# Shaping a nanobody interface against an isochorismatase family protein

The starting design is a nanobody that meets its target, an isochorismatase family protein, with its binding loops (CDR1, CDR2 and CDR3) and part of its framework.

Target sequence: MAMDVGPFLDPSTTAVLVVETQAKLLDPVNPRIPGLAKSAEDIDLVGHIATLNHAARDAGVQIIFINNSWRAHGIGRPTNDLIRGRASGGEWSGGLGPVAPGLDPQPQDLIIERELGLTSFASSPLDNYLRNLGIKSLVITGMSANLAVLGTTIEATNAGYKSTVLSDCIAGDPPEYVPYLLKYTIRNIALVTTSDVVIDHWKSIT

Starting nanobody: QVQLQESGGGLVQAGGSLRLSCAASGNISPDISRGWYRQAPGKEREFVAAIGSLGRTFYADSVKGRFTISRDNAKNTVYLQMNSLKPEDTAVYYCASLSGYYWGQGTQVTVSS

Co-folded model of the target and the binder:
């Protein structure tokens, strides 16, 4: 079914979310999740998101980075041993580090440093910012497709946002899982398309 | 193991031109997005230009219209053509993957007034 993407992509009411696309997850030497780091590099995740963000800024679309930024001293860390144990095995100070350098945050971009949870809305001011900005639709990118992207998409749906997920702007582990996640789960709650379609749409109306 | 090697830097008078090259070797696809960054003495490293995997290019405002990024996938090489150079373009120029984890050693560009 050919769907009019306009209601999902209006620059004045759309934001791009860049979820956890941070330097320590992409570390080629000691990545937190080695399969995820390799999957992101293999699909050129950062390159695709950077290209999208450049077009978004040209069209006046708000970009919001949502970073995992664990507290340096560990206060408030989760009681879930699966999450805490992974945290215990690696570098913890400042969470997963800055946004990947190639994404080149600009003064007009928002960066939300999330100290808790797995997803973008929980324990974060994201929803307040989105409502203050008059945002009604989201283009969701980043990693992991398995958890942070999926969970953020569900949260966005529950909060009443129209969501678009870009298949060439998300990475998961193993990479073979991502097409199934998109086909059987995400498409029930979001438009699924590619960065080129979104960029071409924004260029056609600006 | 990925290695990036810059070449083409040097001394040039204001208004002149240089072409930088970034050859990549190792386990990197020739289509992977790469970019150029620069760092002047006493300043933070800043973005200059990038070329995406689908060939889309983008530039820092300070270099738009003067610099052109391109690539030759057969040689796994990215180029930065720098025209109308200004003294403020003086810096060490680095080639990097846009993830930020593969960096060259840098090449010096000096623009004299």
């Amino acid at each position: 079914m050919a769907m009019d993407v306009g209601p999902f992509l209006d620059p004045s009411t759309t934001a791009v979310l860049v979820v956890e696309t941070q330097a320590k997850l992409l570390d080629p030497v000691n990545p937190r999740i080695p399969g995820l780091a390799k999957s992101a590099e293999d699909i050129d995740l950062v390159g695709h998101i950077a290209t999208l963000n450049h077009a978004a800024r040209d069209a006046g679309v708000q970009i919001i980075f949502i970073n995992n930024s664990w507290r340096a001293h560990g206060i408030g860390r989760p009681t879930n041993d699966l999450i805490r144990g992974r945290a215990s095995g690696g570098e913890w100070s400042g969470g997963l580090g800055p946004v990947a350098p190639g994404l080149d945050p600009q003064p007009q971009d928002l960066i939300i440093e999330r100290e808790l949870g797995l997803t973008s809305f929980a324990s974060s001011p994201l929803d307040n910012y989105l409502r203050n900005l008059g945002i009604k639709s989201l283009v969701i990118t980043g990693m992991s497709a398995n958890l942070a992207v999926l969970g953020t998409t569900i949260e966005a749906t529950n909060a009443g946002y129209k969501s678009t997920v870009l298949s060439d702007c998300i990475a998961g582990d193993p990479p073979e899982y991502v097409p199934y996640l998109l086909k059987y789960t995400i498409r029930n709650i979001a438009l699924v398309t590619t960065s080129d379609v979104v960029i071409d749409h924004w260029k056609s109306i600006t | 193991q990925v290695q990036l090697q810059e070449s083409g830097g040097g001394l040039v008078q204001a208004g002149g031109s240089l072409r930088l090259s970034c050859a990549a070797s190792g386990n990197i696809s020739p289509d992977i997005s790469r970019g150029w960054y620069r760092q002047a003495p006493g300043k933070e490293r800043e973005f200059v230009a990038a070329i995406g995997s689908l060939g889309r290019t983008f530039y820092a405002d300070s270099v738009k219209g003067r610099f052109t990024i391109s690539r030759d996938n057969a040689k796994n090489t990215v180029y930065l053509q720098m025209n109308s150079l200004k003294p403020e373009d003086t810096a060490v120029y680095y080639c990097a993957s846009l993830s930020g984890y593969y960096w060259g050693q840098g090449t010096q560009v000096t623009v004299s007034s």

All structures and binding outcomes here come from computation, not experiment. Residues are numbered sequentially along each chain, not by an antibody scheme.

In CDR1, I32 rests against target D44, and S33 hydrogen-bonds to it. In CDR2, S53 hydrogen-bonds to target D44 and H48, R56 pairs with target D196 and D200, and F58 lies on target A50 and H54. In CDR3, L98 meets target G102, S99 touches target V46, and Y101 covers target L26, D27 and P28. Framework F47 leans on target D104.

## Step 1: R56V, S99L and Y102I

Besides forming its salt bridges, R56 touches target T51 and I199. S99 contacts target V46, and Y102 in CDR3 grazes target E41. Per the model, these mutations probably impair recognition severely. No reliable binding pose emerges. Losing the salt bridges or crowding position 99 could contribute, but the effects cannot be separated.

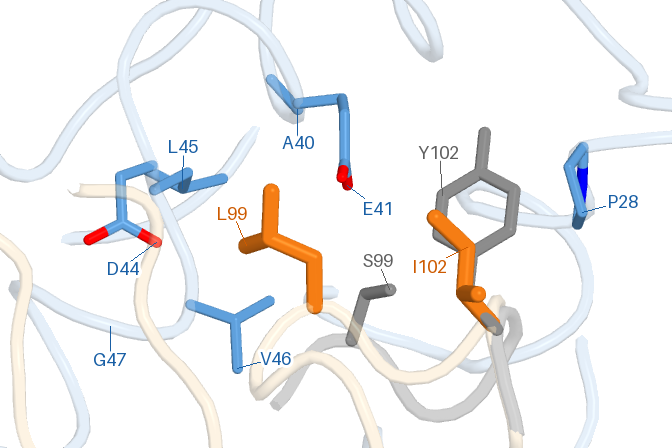
S99L and Y102I overlaid on the earlier pose near target E41 and V46, with old side chains gray, new ones orange and target residues blue. Only one of the repeated predictions is pictured each time, with dashes for its possible hydrogen bonds; the description keeps to bonds found in a majority of the models.

## Step 2: I32V

This mutation trims a carbon from the CDR1 side chain resting on target D44. In summary, the prediction is a major setback. The nanobody can no longer be placed with confidence, a response that the original contact alone does not explain.

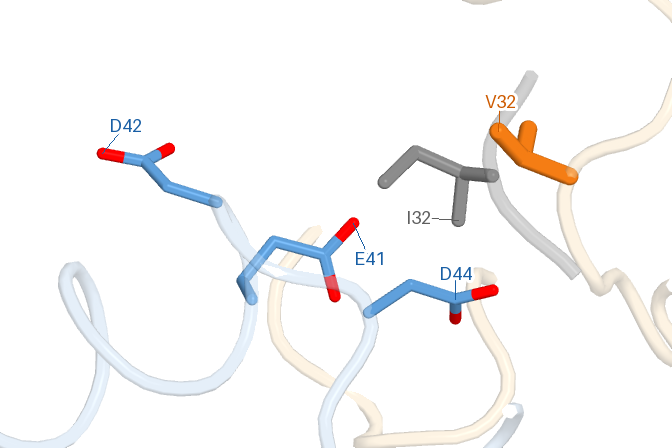
I32V beside target E41, D42 and D44.

## Step 3: G52T

G52 in CDR2 only brushes target T51. Due to G52T, the predicted interaction is reinforced, and the variant becomes the current lead.

T52 lightly touches target G47 and T51. Elsewhere, binder S99 gains contact with target L26 and binder W103 with target P101, while R56 loses its salt bridges and F58 leaves target A50. The benefit may come from a resettling of the whole nanobody.

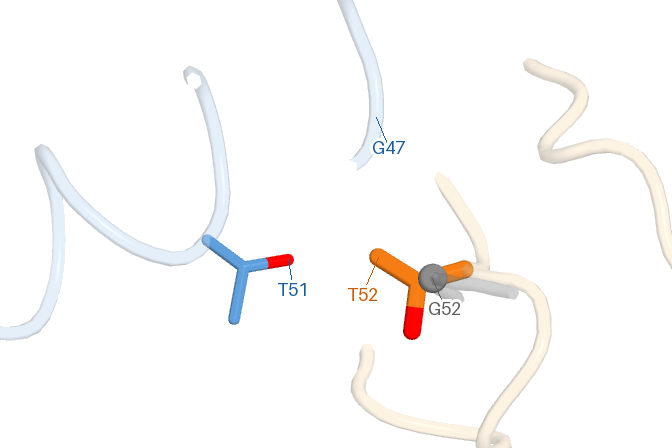
G52T beside target G47 and T51.

## Step 4: S33F, F58Y and Y101R

In the current lead, S33 hydrogen-bonds to target D44, F58 lies on target H54, and Y101 spans target P28, A37, K38 and E41. Introduced together, the mutations give a predicted affinity that is badly compromised. No dependable pose is found. Replacing a small hydrogen-bond donor with a bulky ring at position 33 is one possible cause.

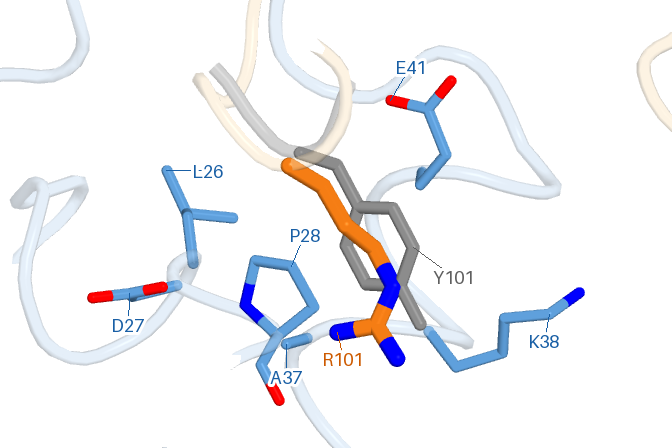
Y101R overlaid on the earlier pose near target P28, A37, K38 and E41.

## Step 5: S97G

S97 in CDR3 hydrogen-bonds to target E41. According to the model, S97G probably impairs recognition greatly. The pose becomes uncertain, perhaps because glycine offers the carboxylate no hydroxyl and also loosens the loop.

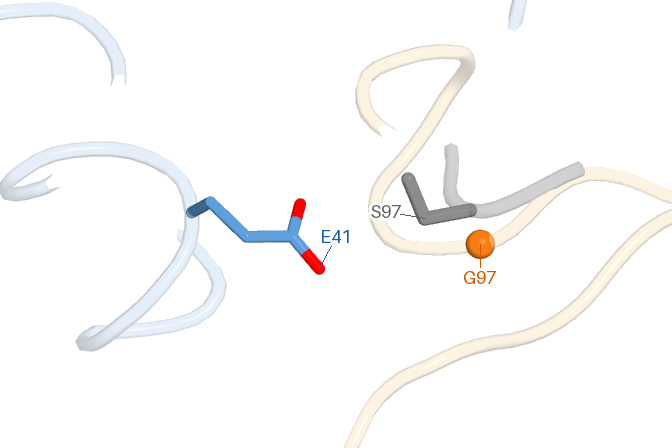
S97G overlaid on the earlier pose beside target E41.

## Step 6: I32N, G55D and F58Y

I32 touches target D44, G55 in CDR2 has no lasting contact, and F58 rests on target H54. Overall, the computed change is neutral, and it is not kept. N32 stays against target D44 and hydrogen-bonds to target E41, D55 finds no partner, and Y58 remains on target H54. The new bonds may only repay the cost of taking polar groups out of water.

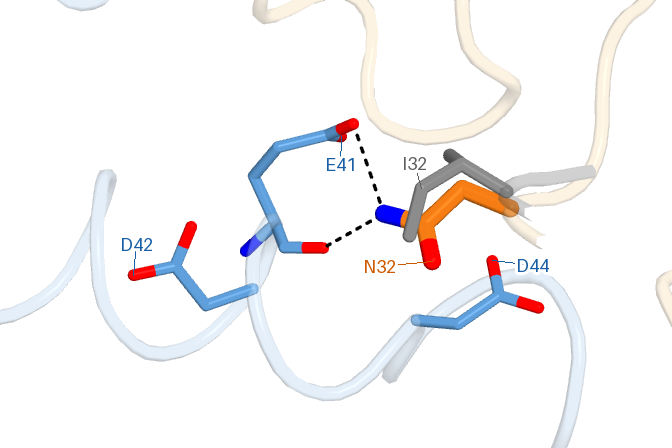
I32N beside target E41, D42 and D44.

## Step 7: Y101L

The Y101 ring in CDR3 lies across target P28, A37, K38 and E41. With Y101L, the modelled interaction is strongly undermined. Leucine sits against target A23 and D27 instead, binder S33 loses its backbone hydrogen bond to target D44, and binder S97 loses its bond to target E41. The broad ring probably helps hold the loops in register.

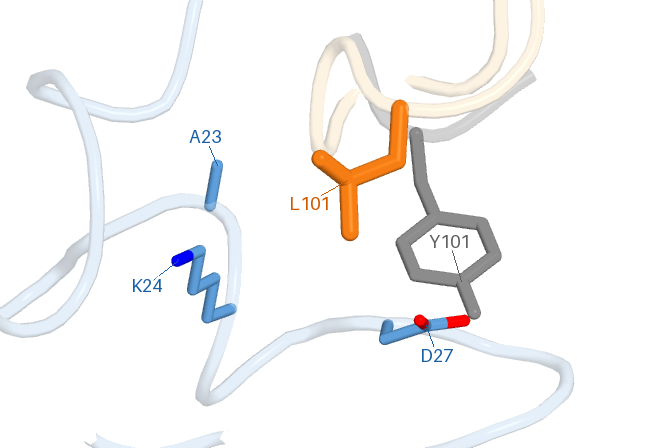
Y101L near target A23, K24 and D27, with the old binder overlaid on the new pose.

## Step 8: G55D, R56Y and F58Y

Within CDR2, G55 has no steady partner, R56 sits near the like charge of target K203, and F58 touches target H54. Placed in the binder, these mutations give an improved predicted affinity, and all join G52T in the current lead.

Y56 lies against target H54 and hydrogen-bonds to it. Y58 contacts target A50, G102 and D104 and bonds to the G102 backbone, while D55 stays free. Binder T52 and L54 engage target T51, although binder Y37 and L98 lose hydrogen bonds to target G102. Relief of charge repulsion and the new tyrosine contacts plausibly help, but no mutation can be credited alone.

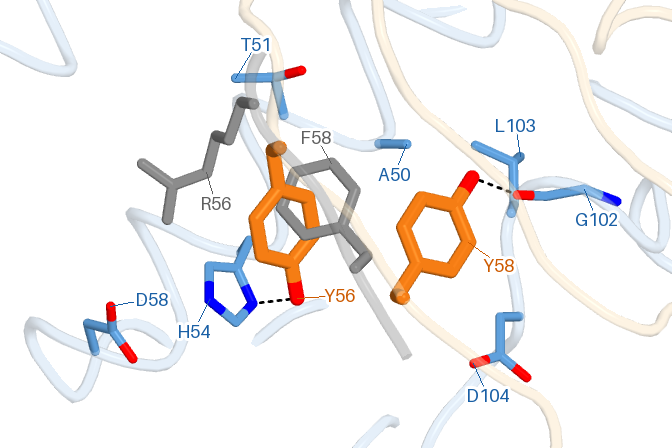
R56Y and F58Y among target A50, H54, G102 and D104.

## Step 9: S99V

S99 in CDR3 now hydrogen-bonds to target E41 and touches target V46. Per the model, S99V probably does severe harm to recognition. No trustworthy pose results. The valine side chain cannot donate a hydrogen bond, and its branching may crowd the site.

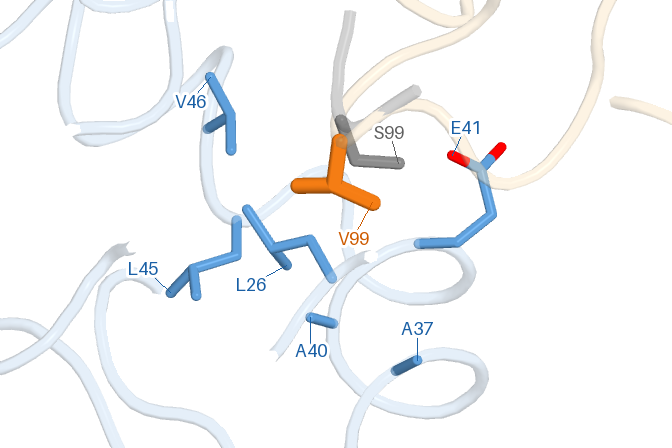
S99V overlaid on the earlier pose near target E41 and V46.

## Step 10: S33T

S33 in CDR1 holds target D44 through both backbone and side chain. The predicted result for S33T is a large setback. The nanobody has no convincing placement. Since threonine keeps the hydroxyl, its extra methyl group probably disturbs a closely fitted geometry.

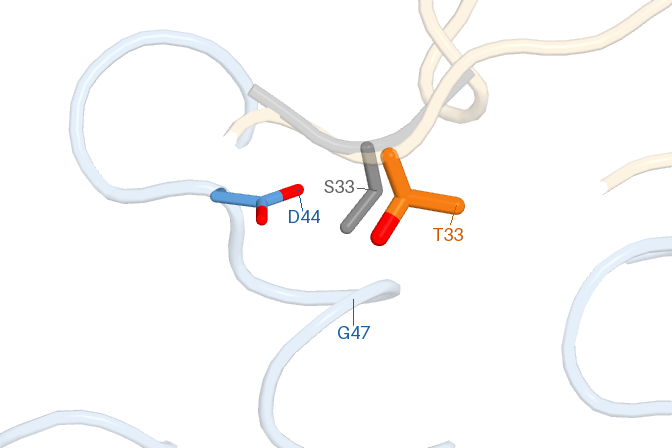
S33T beside target D44 and G47.

## Step 11: I32Y

In the current lead, I32 only skims target E41 and D44. After I32Y, the computed interaction is essentially undisturbed, and isoleucine stays. Y32 rests on target D44 and hydrogen-bonds to the target D42 backbone, but binder S53 loses its bond to target D44. The gain and loss may cancel.

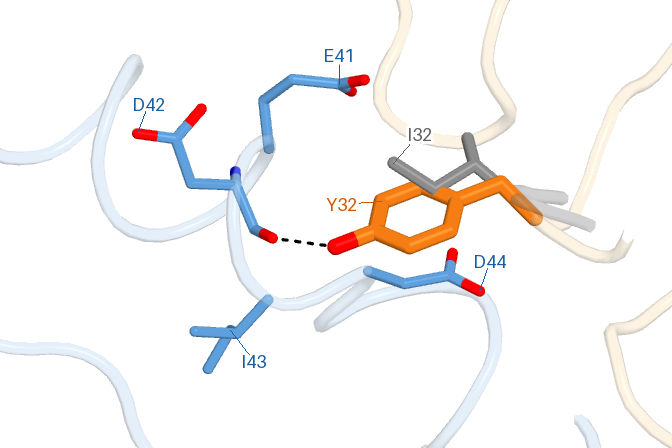
I32Y beside target E41, D42 and D44.

## Step 12: L54G

L54 in CDR2 leans on target T51. Introduced into the binder, L54G improves the expected affinity and is carried into the current lead. G54 makes no lasting contact, and binder S53 loses its hydrogen bond to target D44. These contacts do not explain the gain, though glycine might ease strain in the turn.

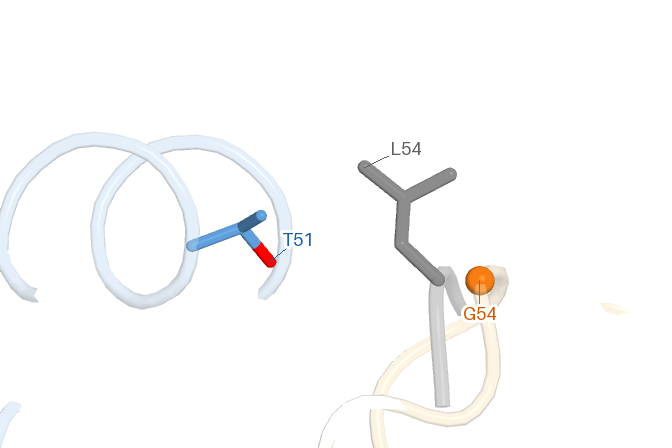
L54G beside target T51.

## Step 13: Y58R

Y58 in CDR2 touches target A50 and D104 and bonds to the target G102 backbone. The model indicates that Y58R probably impairs recognition sharply. R58 forms a salt bridge with target D104, but the other tyrosine contacts vanish, and framework F47 leaves target P101, G102 and D104. A charge pair apparently cannot replace this aromatic packing.

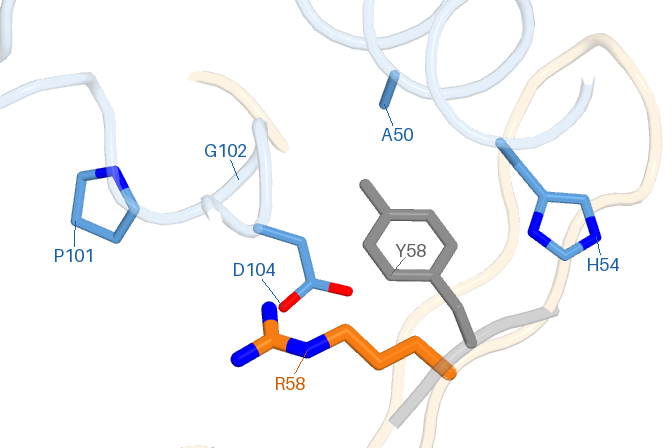
Y58R among target A50, G102 and D104.

## Step 14: S53N, Y101R and Y102L

S53 grazes target D44, Y101 covers target P28, A37, K38 and E41, and Y102 rests on target E41. In sum, the prediction is a setback.

N53 hydrogen-bonds to target D44 and H48, and L102 still touches target E41. R101, however, keeps only target A37 and E41, and binder F47 loses its contacts. Lost packing seems to outweigh the new bonds, although no single mutation is isolated.

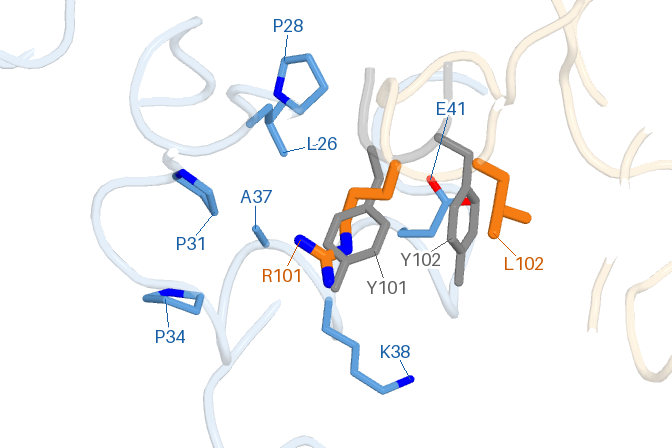
Y101R and Y102L near target P28, A37, K38 and E41.

## Step 15: Y58I, L98F and S99E

Y58 engages target A50, G102 and D104, L98 lies on target V46 and G102, and S99 bonds to target E41. Due to these mutations, the predicted interaction is deeply undermined. No credible pose remains. Repulsion between binder E99 and target E41, crowding at position 98 and loss of the ring at 58 are all possible causes.

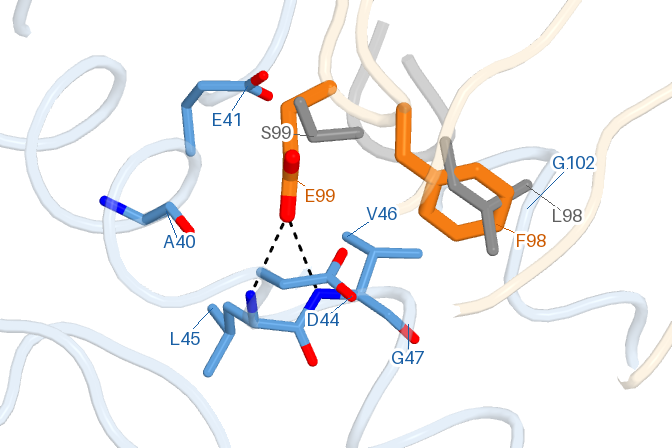
L98F and S99E overlaid on the earlier pose near target E41, V46 and G102.

## Step 16: Y56G

Y56 in CDR2 rests on target H54 and hydrogen-bonds to it. In the binder, Y56G gives a compromised predicted affinity. Glycine has no steady contact, and binder Y58 loses target A50 and its bond to target G102, although binder Y37 regains a bond there. Y56 probably supports its neighbor as well as engaging the histidine.

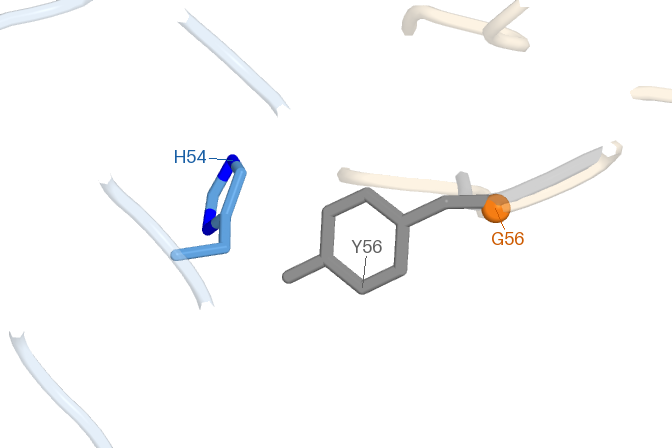
Y56G beside target H54.

## Step 17: Y101N

A short amide replaces the CDR3 ring covering target P28, A37, K38 and E41. Per the model, Y101N probably weakens recognition greatly. N101 keeps target P28 and hydrogen-bonds to target E41 and the L26 backbone, but no longer reaches A37 or K38. Binder F47 also leaves target P101 and G102. Broad coverage appears to matter more here than added hydrogen bonds.

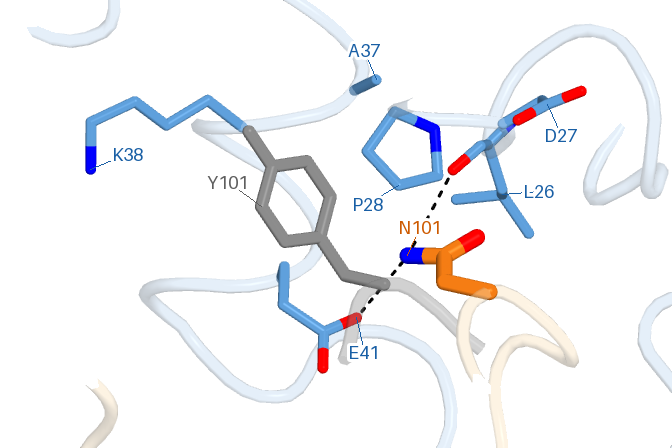
Y101N among target L26, P28, A37, K38 and E41.

## Step 18: S97I

Isoleucine replaces the CDR3 serine that bonds to target E41. The computed verdict is a major setback. The pose is unresolved, as it is with glycine. Both a smaller and a larger residue fare badly, which suggests that the serine's hydrogen bond matters.

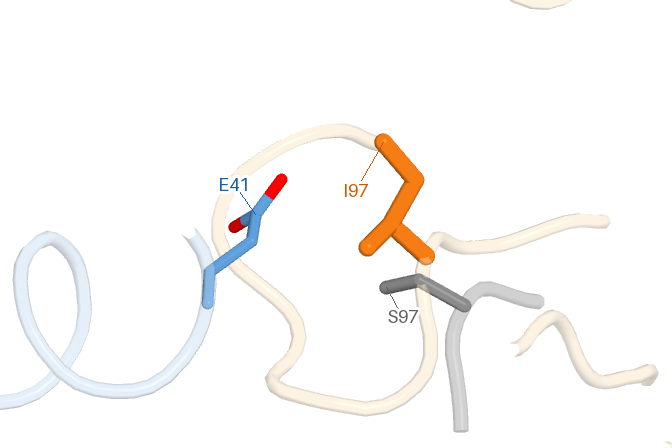
S97I beside target E41.

## The resulting design

The best design is the lead from step 12, carrying G52T, L54G, G55D, R56Y and F58Y. It is predicted to bind far better than the start, with a confidently modelled interface.

Final nanobody: QVQLQESGGGLVQAGGSLRLSCAASGNISPDISRGWYRQAPGKEREFVAAITSGDYTYYADSVKGRFTISRDNAKNTVYLQMNSLKPEDTAVYYCASLSGYYWGQGTQVTVSS

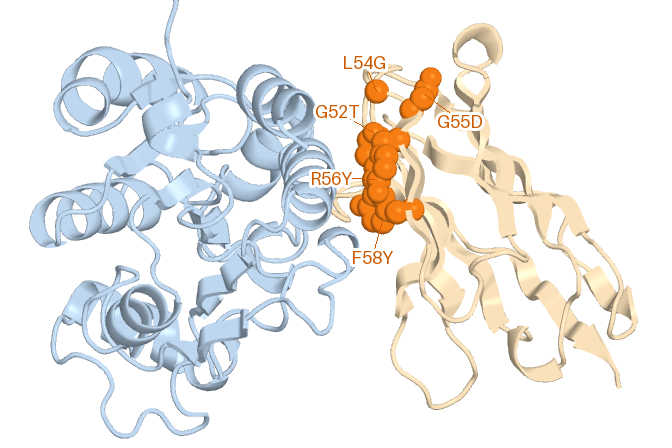
The whole final complex, with the target pale blue, the binder pale orange and side chains that differ from the start as orange spheres.

## What this target wants from a binder

At the target's acidic residues, the predictions favor small hydrogen-bond donors: binder S33 for target D44, and binder S97 and S99 for target E41. Every variant that changes one of these serines loses a reliable pose, even the conservative S33T.

Around this polar center, they favor aromatic rings. Binder Y101 covers target P28, A37, K38 and E41, with Y102 also against target E41. Binder Y56 and Y58 combine packing with hydrogen bonds to target H54 and G102, respectively. Framework Y37 and F47, helped by binder L98, cover the target loop around P101 and G102.

Within CDR2, threonine at 52 and glycine at 54 are preferred despite making little direct contact, while D55 has no demonstrated role. Binder position 32 accepts tyrosine, and asparagine in combination, but not valine, so chemical similarity is a poor guide there.

The predictions argue against replacing the key serines or trading the rings at 56, 58 and 101 for smaller or charged side chains. A new salt bridge or hydrogen bond is best judged by what happens across the whole interface, especially when F47 loses its packing in exchange.